# Designing a nanobody against a Mycolicibacterium STAS domain

The target is a STAS domain-containing protein from Mycolicibacterium, possibly represented here by a single domain. Its site comprises a strand, the adjoining loops and one face of a helix.

Target sequence: MHWGRTGVLVSVAGRINAANADRFISRVHCAACGDWLVVDVTALESIDNSGISALDAINIRCERIGVRWALVAGDVVQHAVRHCGLNTVVPISASLTEALVSVQGHPSRQ

Starting nanobody (VHH), numbered sequentially rather than by an antibody scheme: QVQLVESGGGLVQAGGSLRLSCAASGRTSSIFAMGWFRQAPGKEREFVAAILWRSGSTYYADSVKGRFTISRDNAKNTVYLQMNSLKPEDTAVYYCAATTDGLLFINTAESFDYWGQGTQVTVSS

Structure prediction before any mutation:
């Protein structure tokens, strides 16, 4: 691990539901030990309300501990997040490149 | 609850090909994904490839993309790793892995609950 490495990419596939949402949260929280975090869920096949709540929990913690983060999401997850009204809170990017620019090239500003 | 047995390892010359097999037994109906990891002497275990059992979606490490192909035979509960254009750098113990969790953290060993004992692949110059 290099000095100055300040972020991590977490990529997931499959499904997020009540049976595994806590494991998802826990794994992301353990990975979020630097300055930025990108969570790539473009390979997810489905996400339910438990998974949406997990994304909210990740956002709340990132705000609390000062980690800049972005969610890379495909149509399935973007639709679910929008339906639940979290699209204005969770920082969604359409691509990994866009997400990396967001968390690395744009210092935290309100 | 799931047992994994690898086969197909061996010695091969650089540029050659080898096909690994991993047969799953036990509670195989609960398998969500299977994959391959490898560990060279003095190095950490690294991700090679994974396949989602139902959809057939595949994921590869950049170092093997275009040279290795993961595939499955659901009737035999078996995954294969076709390794082409082998290089000395591919020399490692190859481990089959499986998860019954419906959530896969891609390229992360911690996502896999079940492991085989490994099969040695040696690529000579």
């Amino acid at each position: 691990m290099h000095w100055g490495r300040t972020g991590v990419l977490v990529s997931v596939a499959g499904r997020i539901n009540a049976a595994n949402a806590d494991r998802f949260i826990s794994r992301v929280h353990c990975a979020a030990c630097g300055d930025w975090l990108v969570v790539d869920v473009t390979a997810l096949e489905s996400i339910d309300n438990s998974g949406i709540s997990a994304l909210d929990a990740i956002n709340i913690r990132c705000e609390r501990i000062g980690v800049r983060w972005a969610l890379v999401a495909g149509d399935v997850v973007q639709h679910a997040v929008r339906h639940c009204g979290l699209n204005t809170v969770v920082p969604i990017s359409a691509s990994l490149t866009e997400a990396l620019v967001s968390v690395q090239g744009h210092p935290s500003r309100q | 609850q799931v047992q994994l047995v690898e086969s197909g390892g061996g010695l091969v010359q650089a540029g050659g090909s080898l096909r690994l097999s991993c047969a799953a037994s036990g509670r195989t109906s609960s398998i969500f994904a299977m994959g391959w990891f490898r560990q060279a002497p003095g190095k950490e275990r690294e991700f090679v490839a994974a396949i989602l059992w139902r959809s057939g979606s595949t994921y590869y490490a950049d170092s093997v993309k275009g040279r290795f192909t993961i595939s499955r035979d659901n009737a035999k509960n078996t995954v294969y790793l076709q390794m082409n254009s082998l290089k000395p750098e591919d020399t490692a113990v190859y481990y089959c892995a499986a998860t019954t969790d419906g959530l896969l953290f891609i390229n992360t060993a911690e996502s896999f609950d079940y492991w085989g004992q490994g099969t040695q692949v040696t690529v000579s110059s």

Every structure and outcome here comes from computational prediction, not from experiment. Each trial makes replacements in the incumbent, the best binder so far, and is compared with it. Replaced residues always belong to the binder, and their partners to the target.

## Trial 1: L103Y/F105W

Problem: In CDR3, L103 rests against the target's V12, N20 and F24, and F105 against V10, V12, F24 and R27. What happens when both grow?

Solution: Predicted affinity falls sharply, and no reliable binding mode emerges. The two bulkier side chains may crowd their shared hydrophobic patch.

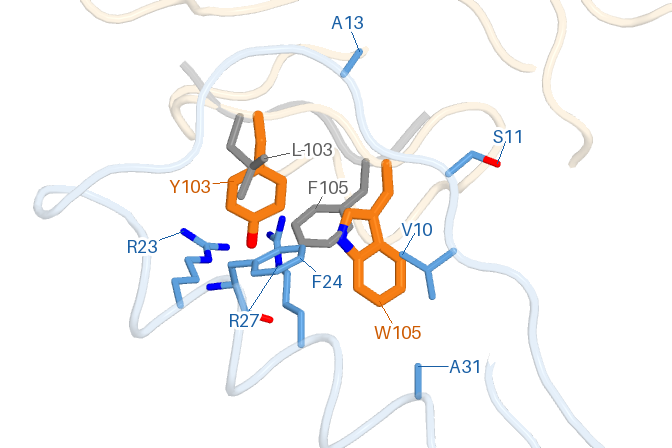
L103Y/F105W near target V10, F24 and R27, with old side chains gray, new ones orange and target residues blue. Throughout, dashed lines are the polar contacts of just the one model drawn; the text follows the consensus of the predictions, so the two can differ.

## Trial 2: Y59F/G102L/L103I/I106T

Problem: Y59 in CDR2 contacts target A13 and A43, while L103 covers the hydrophobic patch. G102 and I106 form backbone hydrogen bonds with R15 and S11, and I106 also lies along S11 to A13. How does this combination fare?

Solution: It brings a large predicted loss and an uncertain pose. Replacing glycine and adding branched residues might distort CDR3, but no single cause can be identified.

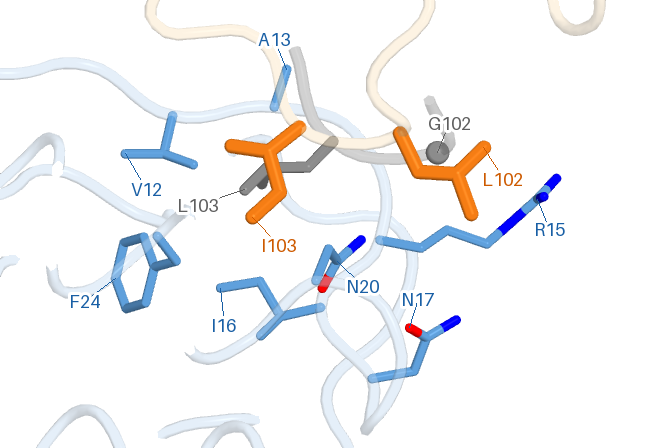
L103I and G102L near target V12, R15 and F24.

## Trial 3: F32I/L52I/L103G/L104V

Problem: F32 in CDR1 contacts target G14, L52 in CDR2 grazes A13 and E45, L103 covers the patch, and L104 pairs its backbone with A13. What is the effect?

Solution: The calculation strongly disfavors the variant and cannot place it reliably. Glycine removes all side-chain packing at 103, one plausible contributor.

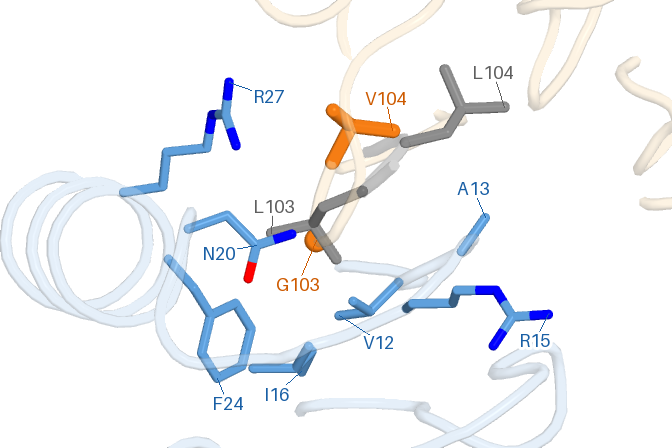
L103G/L104V near target V12, A13 and F24.

## Trial 4: F32R/S57R

Problem: F32 contacts target G14, whereas S57 in CDR2 has no lasting partner. What do two arginines do?

Solution: Predicted affinity rises, and this becomes the incumbent. R57 hydrogen-bonds to target T42 and lies against A43, while binder R54 gains a salt bridge to E45. These additions probably outweigh some lost packing elsewhere and the placement of R32 near the like-charged target R15, though neither replacement is tested alone.

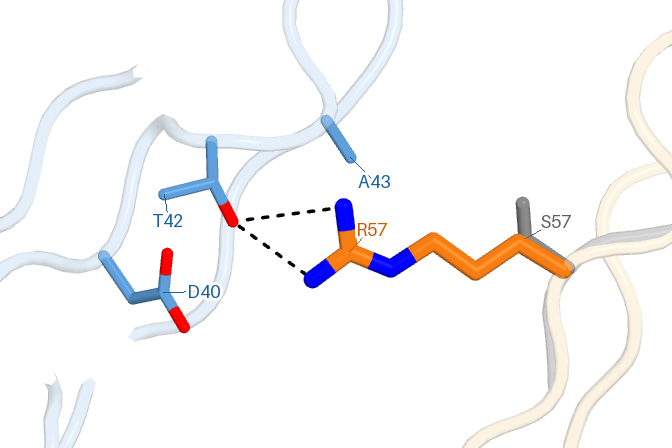
S57R near target D40, T42 and A43, with the old binder superimposed on the new pose.

## Trial 5: L52Q

Problem: L52 now sits against target A13. How does a polar side chain compare?

Solution: The result is a large predicted loss. Q52 keeps the A13 contact and adds a hydrogen bond to E45, so the contacts do not explain it. Perhaps shielding a polar amide from water costs more than the bond returns.

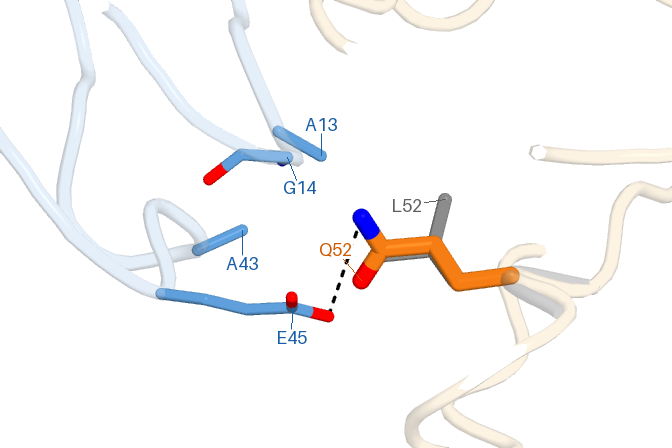
L52Q near target A13 and E45, with the old binder superimposed on the new pose.

## Trial 6: L103F/E110D

Problem: L103 contacts target N20, R23 and F24, and E110 only brushes R27. What follows from a ring and a shorter acid?

Solution: The variant is expected to be a much weaker binder. F103 additionally reaches I16 and R27, and D110 remains marginal. The ring may fit awkwardly despite touching more of the target.

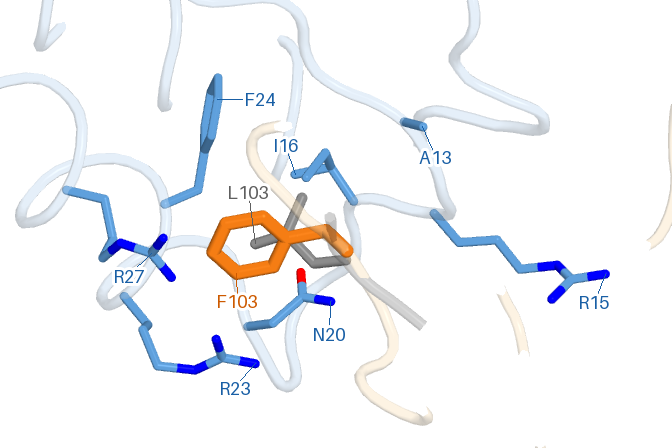
L103F near target I16, F24 and R27.

## Trial 7: F105S/I106L

Problem: F105 covers target V10, V12, F24 and R27. I106 pairs its backbone with S11 and contacts S11 and A13. How do serine and leucine compare?

Solution: Predicted affinity falls steeply, leaving no dependable pose. Serine probably cannot cover the ring's hydrophobic footprint, and leucine may suit strand pairing less well than isoleucine.

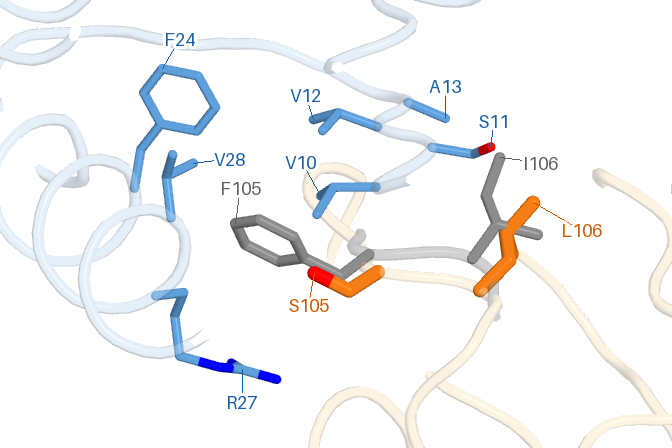
F105S/I106L overlaid on the earlier pose, near target V10, S11 and F24.

## Trial 8: R32Y/L103I/I106T/N107D

Problem: R32 is near target R15, L103 contacts N20, R23 and F24, I106 lies along the strand, and N107 skims L9 and S11. What does replacing them do?

Solution: The calculation strongly disfavors it. Y32 hydrogen-bonds to target E45, I103 reaches V12 and I16, and D107 forms a salt bridge with R27. However, T106 keeps only its backbone bond, and CDR2 loses its links from L52 to A13, R54 to E45 and R57 to T42. Those losses plausibly dominate.

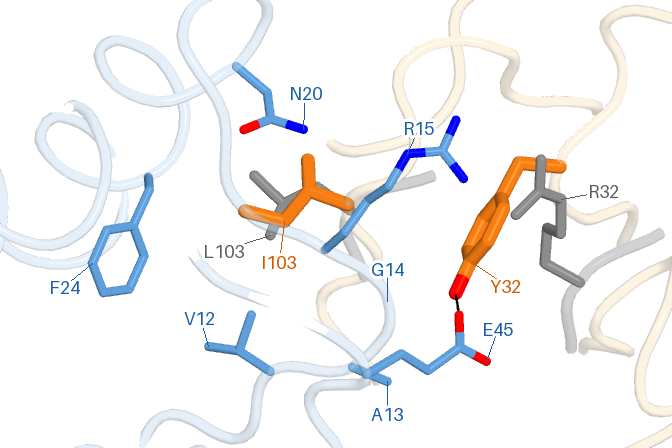
L103I and R32Y near target V12, G14 and E45.

## Trial 9: S111D/F112Y

Problem: S111 lightly touches target R27, and F112 has no regular partner. What do an acid and an added hydroxyl change?

Solution: They give a predicted gain and are carried forward. D111 forms salt bridges with R23 and R27 on the target helix. Binder L103 adds a backbone hydrogen bond to R23, and F105 reaches V28. Charge pairing is the likely reason, although Y112, still without a partner, could help indirectly.

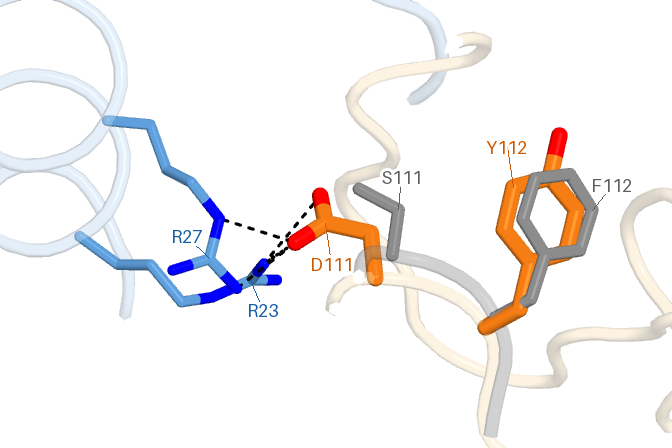
S111D/F112Y near target R23 and R27.

## Trial 10: R54S/L103I/L104V/F105I

Problem: R54 pairs with target E45, L103 contacts N20, R23 and F24, L104 bonds to the A13 backbone, and F105 spans strand and helix. How does this set fare?

Solution: A large predicted loss follows. V104 keeps the backbone bond, but S54 loses the salt bridge, I103 leaves R23, and I105 retains only V10 and R27. Reduced charge pairing and hydrophobic coverage probably both matter.

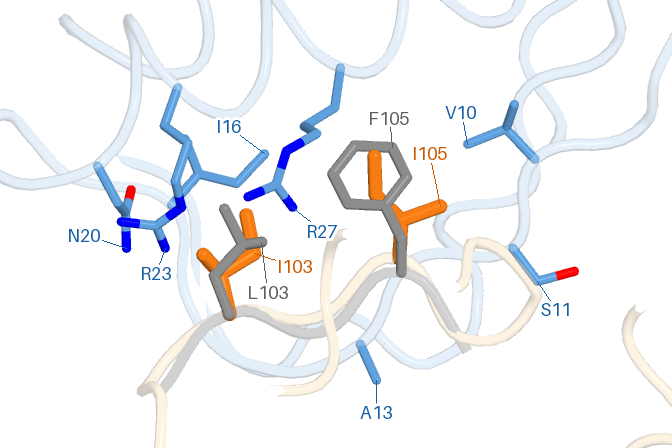
L103I/F105I near target V10, I16 and R27.

## Trial 11: R57Y/L103F

Problem: R57 hydrogen-bonds to target T42 and contacts A43. L103 meets N20, R23 and F24, with a backbone bond to R23. What do aromatics do here?

Solution: Predicted affinity drops substantially. Y57 keeps only A43, and F103 reaches R27 but loses the backbone bond. Binder D111 also loses R23. A new salt bridge from binder E110 to R27 apparently cannot compensate.

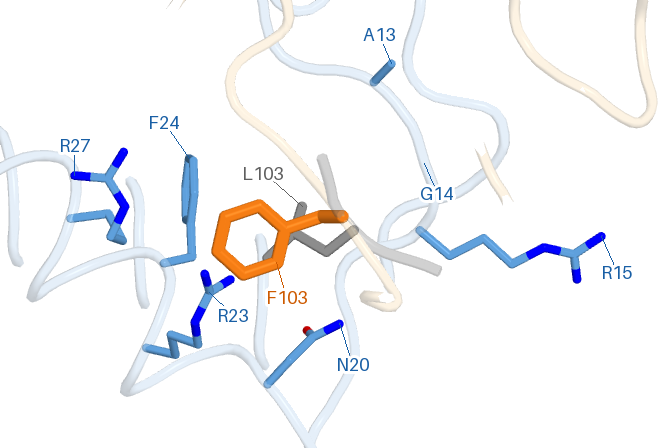
L103F near target R23, F24 and R27.

## Trial 12: R57S/Y59N/L103T/F105L

Problem: R57 holds target T42 and A43, Y59 contacts S11, and L103 and F105 cover the patch around F24. What happens when all shrink?

Solution: The variant is strongly disfavored by the calculation, and its placement is unresolved. It probably gives up too much contact in both CDR2 and CDR3.

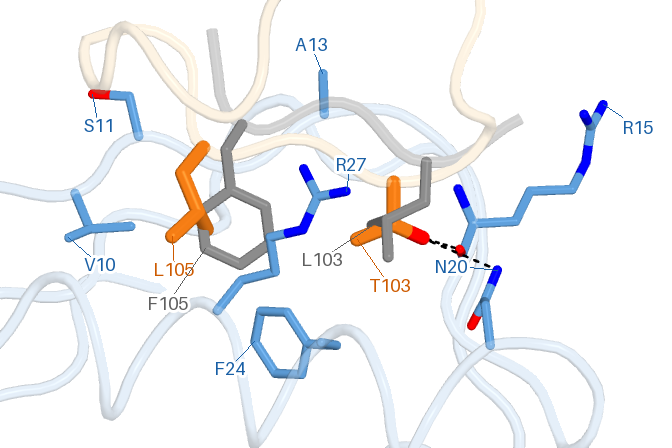
F105L and L103T near target V10, N20 and F24.

## Trial 13: R32Y/F105W

Problem: R32 lies near target R15, and F105 contacts V10, V12, F24, R27 and V28. How do tyrosine and tryptophan compare?

Solution: A much weaker binder is expected. Y32 contacts A13 and G14 and hydrogen-bonds to the G14 backbone, while W105 keeps the same partners. The contacts offer no explanation.

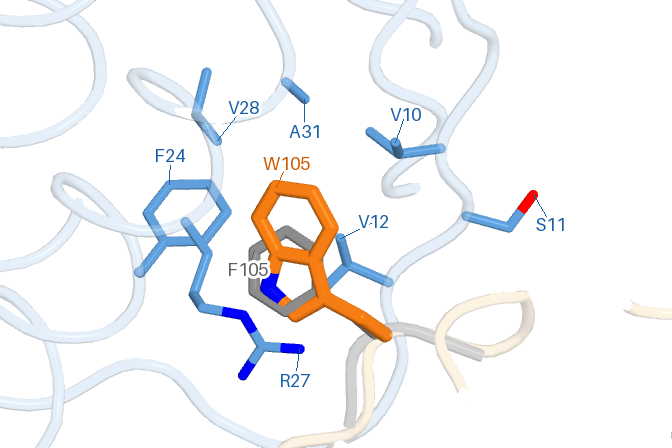
F105W near target V12, F24 and V28.

## Trial 14: F105W

Problem: F105 contacts target V10, V12, F24, R27 and V28. What does tryptophan do alone?

Solution: It causes a large predicted loss. W105 loses V12 and F24, and binder L103 and D111 both lose R23. The larger ring seems to seat poorly and disturb its neighbors, which may also have contributed in trials 1 and 13.

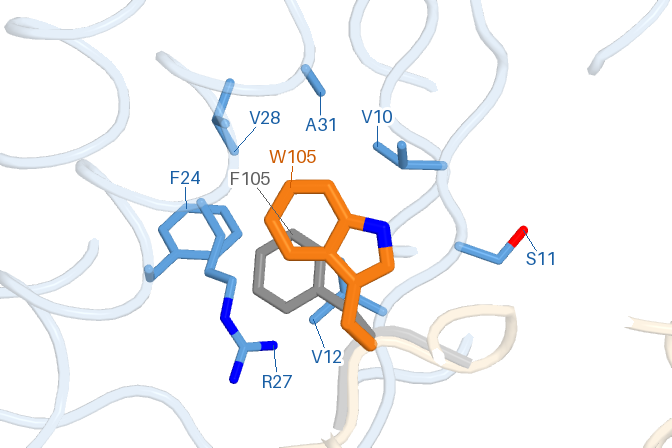
F105W beside target V10, V12 and F24.

## Trial 15: N107K

Problem: N107 now hydrogen-bonds to the backbone of target L9. How does lysine fare?

Solution: The calculation favors it, making this the incumbent. K107 gives up that bond and only grazes S11, while binder I106 regains V12. The loop may settle better against the strand, but the contacts explain little.

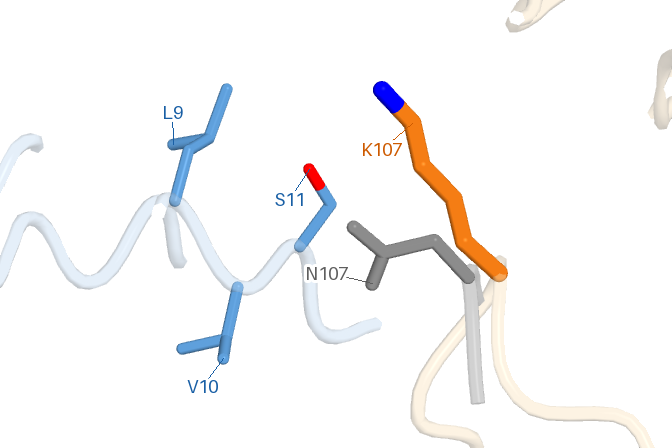
N107K near target L9, V10 and S11.

## Trial 16: G102E/L103M

Problem: G102 pairs with the backbone of target R15, and L103 now contacts N20 and F24. What do longer side chains do?

Solution: Predicted affinity is essentially unchanged, so the incumbent stays. E102 keeps the backbone bond and hydrogen-bonds to N17. M103 contacts V12, I16, N20, R23 and F24, with a backbone bond to R23. Binder I106 loses V12, and that, along with the cost of ordering flexible side chains, may offset the additions.

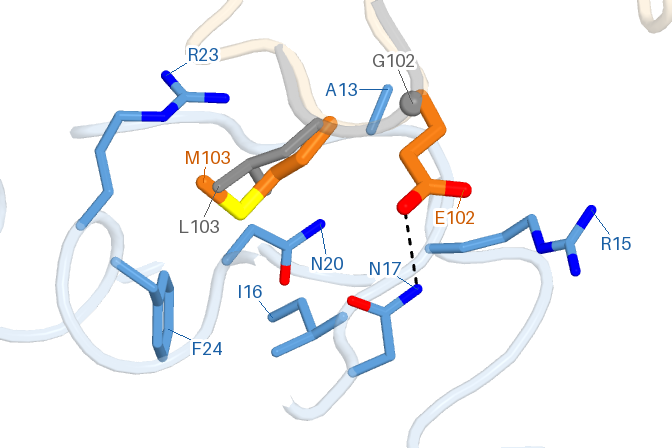
G102E/L103M near target I16, N17 and F24.

## Trial 17: G102E/L103M/T108L/A109P

Problem: G102 and L103 start as in the previous trial, T108 brushes target R27, and A109 has no persistent partner. What does the expanded set do?

Solution: Predicted affinity rises, and all four replacements are kept. E102 and M103 repeat their trial 16 contacts, and L108 lies against R27. The comparison points to T108L/A109P as a pair. Leucine may cover the arginine's aliphatic stem, while proline, which has no partner, may stiffen the loop.

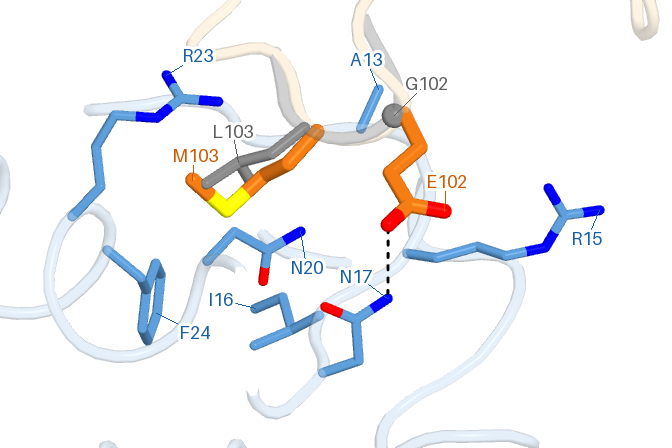
G102E/L103M beside target N17, R23 and F24.

## Trial 18: R32A/Y59I/L104Q/F105P

Problem: R32 neighbors target R15, Y59 skims S11 and A43, L104 pairs with the A13 backbone, and F105 covers the hydrophobic patch. What is the result?

Solution: The predicted loss is large, with no trustworthy pose. Proline removes the aromatic ring and constrains the backbone within the strand-pairing segment, making it a likely but unproven cause.

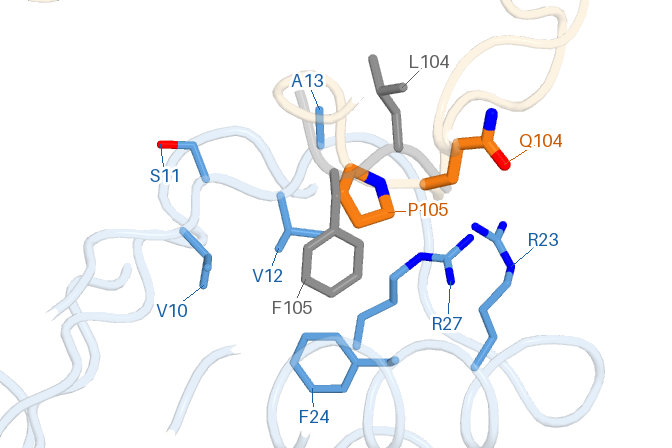
L104Q/F105P overlaid on the earlier pose, near target V12, A13 and F24.

## The final design

The trial 17 design is the best overall. It has a confidently modelled interface and is expected to bind far more strongly than the start. It carries F32R/S57R/G102E/L103M/N107K/T108L/A109P/S111D/F112Y.

Final sequence: QVQLVESGGGLVQAGGSLRLSCAASGRTSSIRAMGWFRQAPGKEREFVAAILWRSGRTYYADSVKGRFTISRDNAKNTVYLQMNSLKPEDTAVYYCAATTDEMLFIKLPEDYDYWGQGTQVTVSS

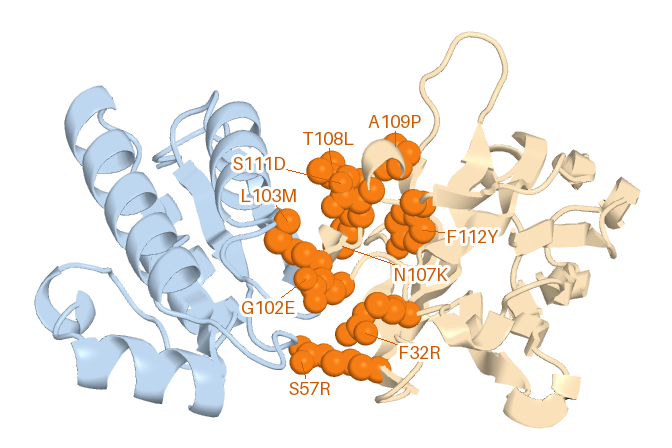
The final complex, with the target pale blue, the binder pale orange and side chains that differ from the start as orange spheres.

## What this target wants

The predictions favor a CDR3 whose backbone at 102, 104 and 106 pairs with target R15, A13 and S11, and whose side chains cover the patch between strand and helix. Phenylalanine at 105 is central, and every variant replacing it is disfavored. Leucine or methionine suits 103, and isoleucine suits 106. Other choices at 103 appear only in disfavored combinations.

Around this core, the predictions favor complementary charge and polar contacts: binder D101 and D111 facing the helix arginines, R54 facing target E45, and R57 reaching T42. Leucine suits 52, lysine is preferred to asparagine at 107, and L108 with P109 helps in the setting tested. R32 is retained without evidence that it helps alone.

The clearest things to avoid are tryptophan at 105 and glutamine at 52, each disfavored by itself. Stripping hydrophobic side chains from the core or removing the CDR2 arginines also accompanies predicted losses, and extra contacts alone do not ensure a predicted gain.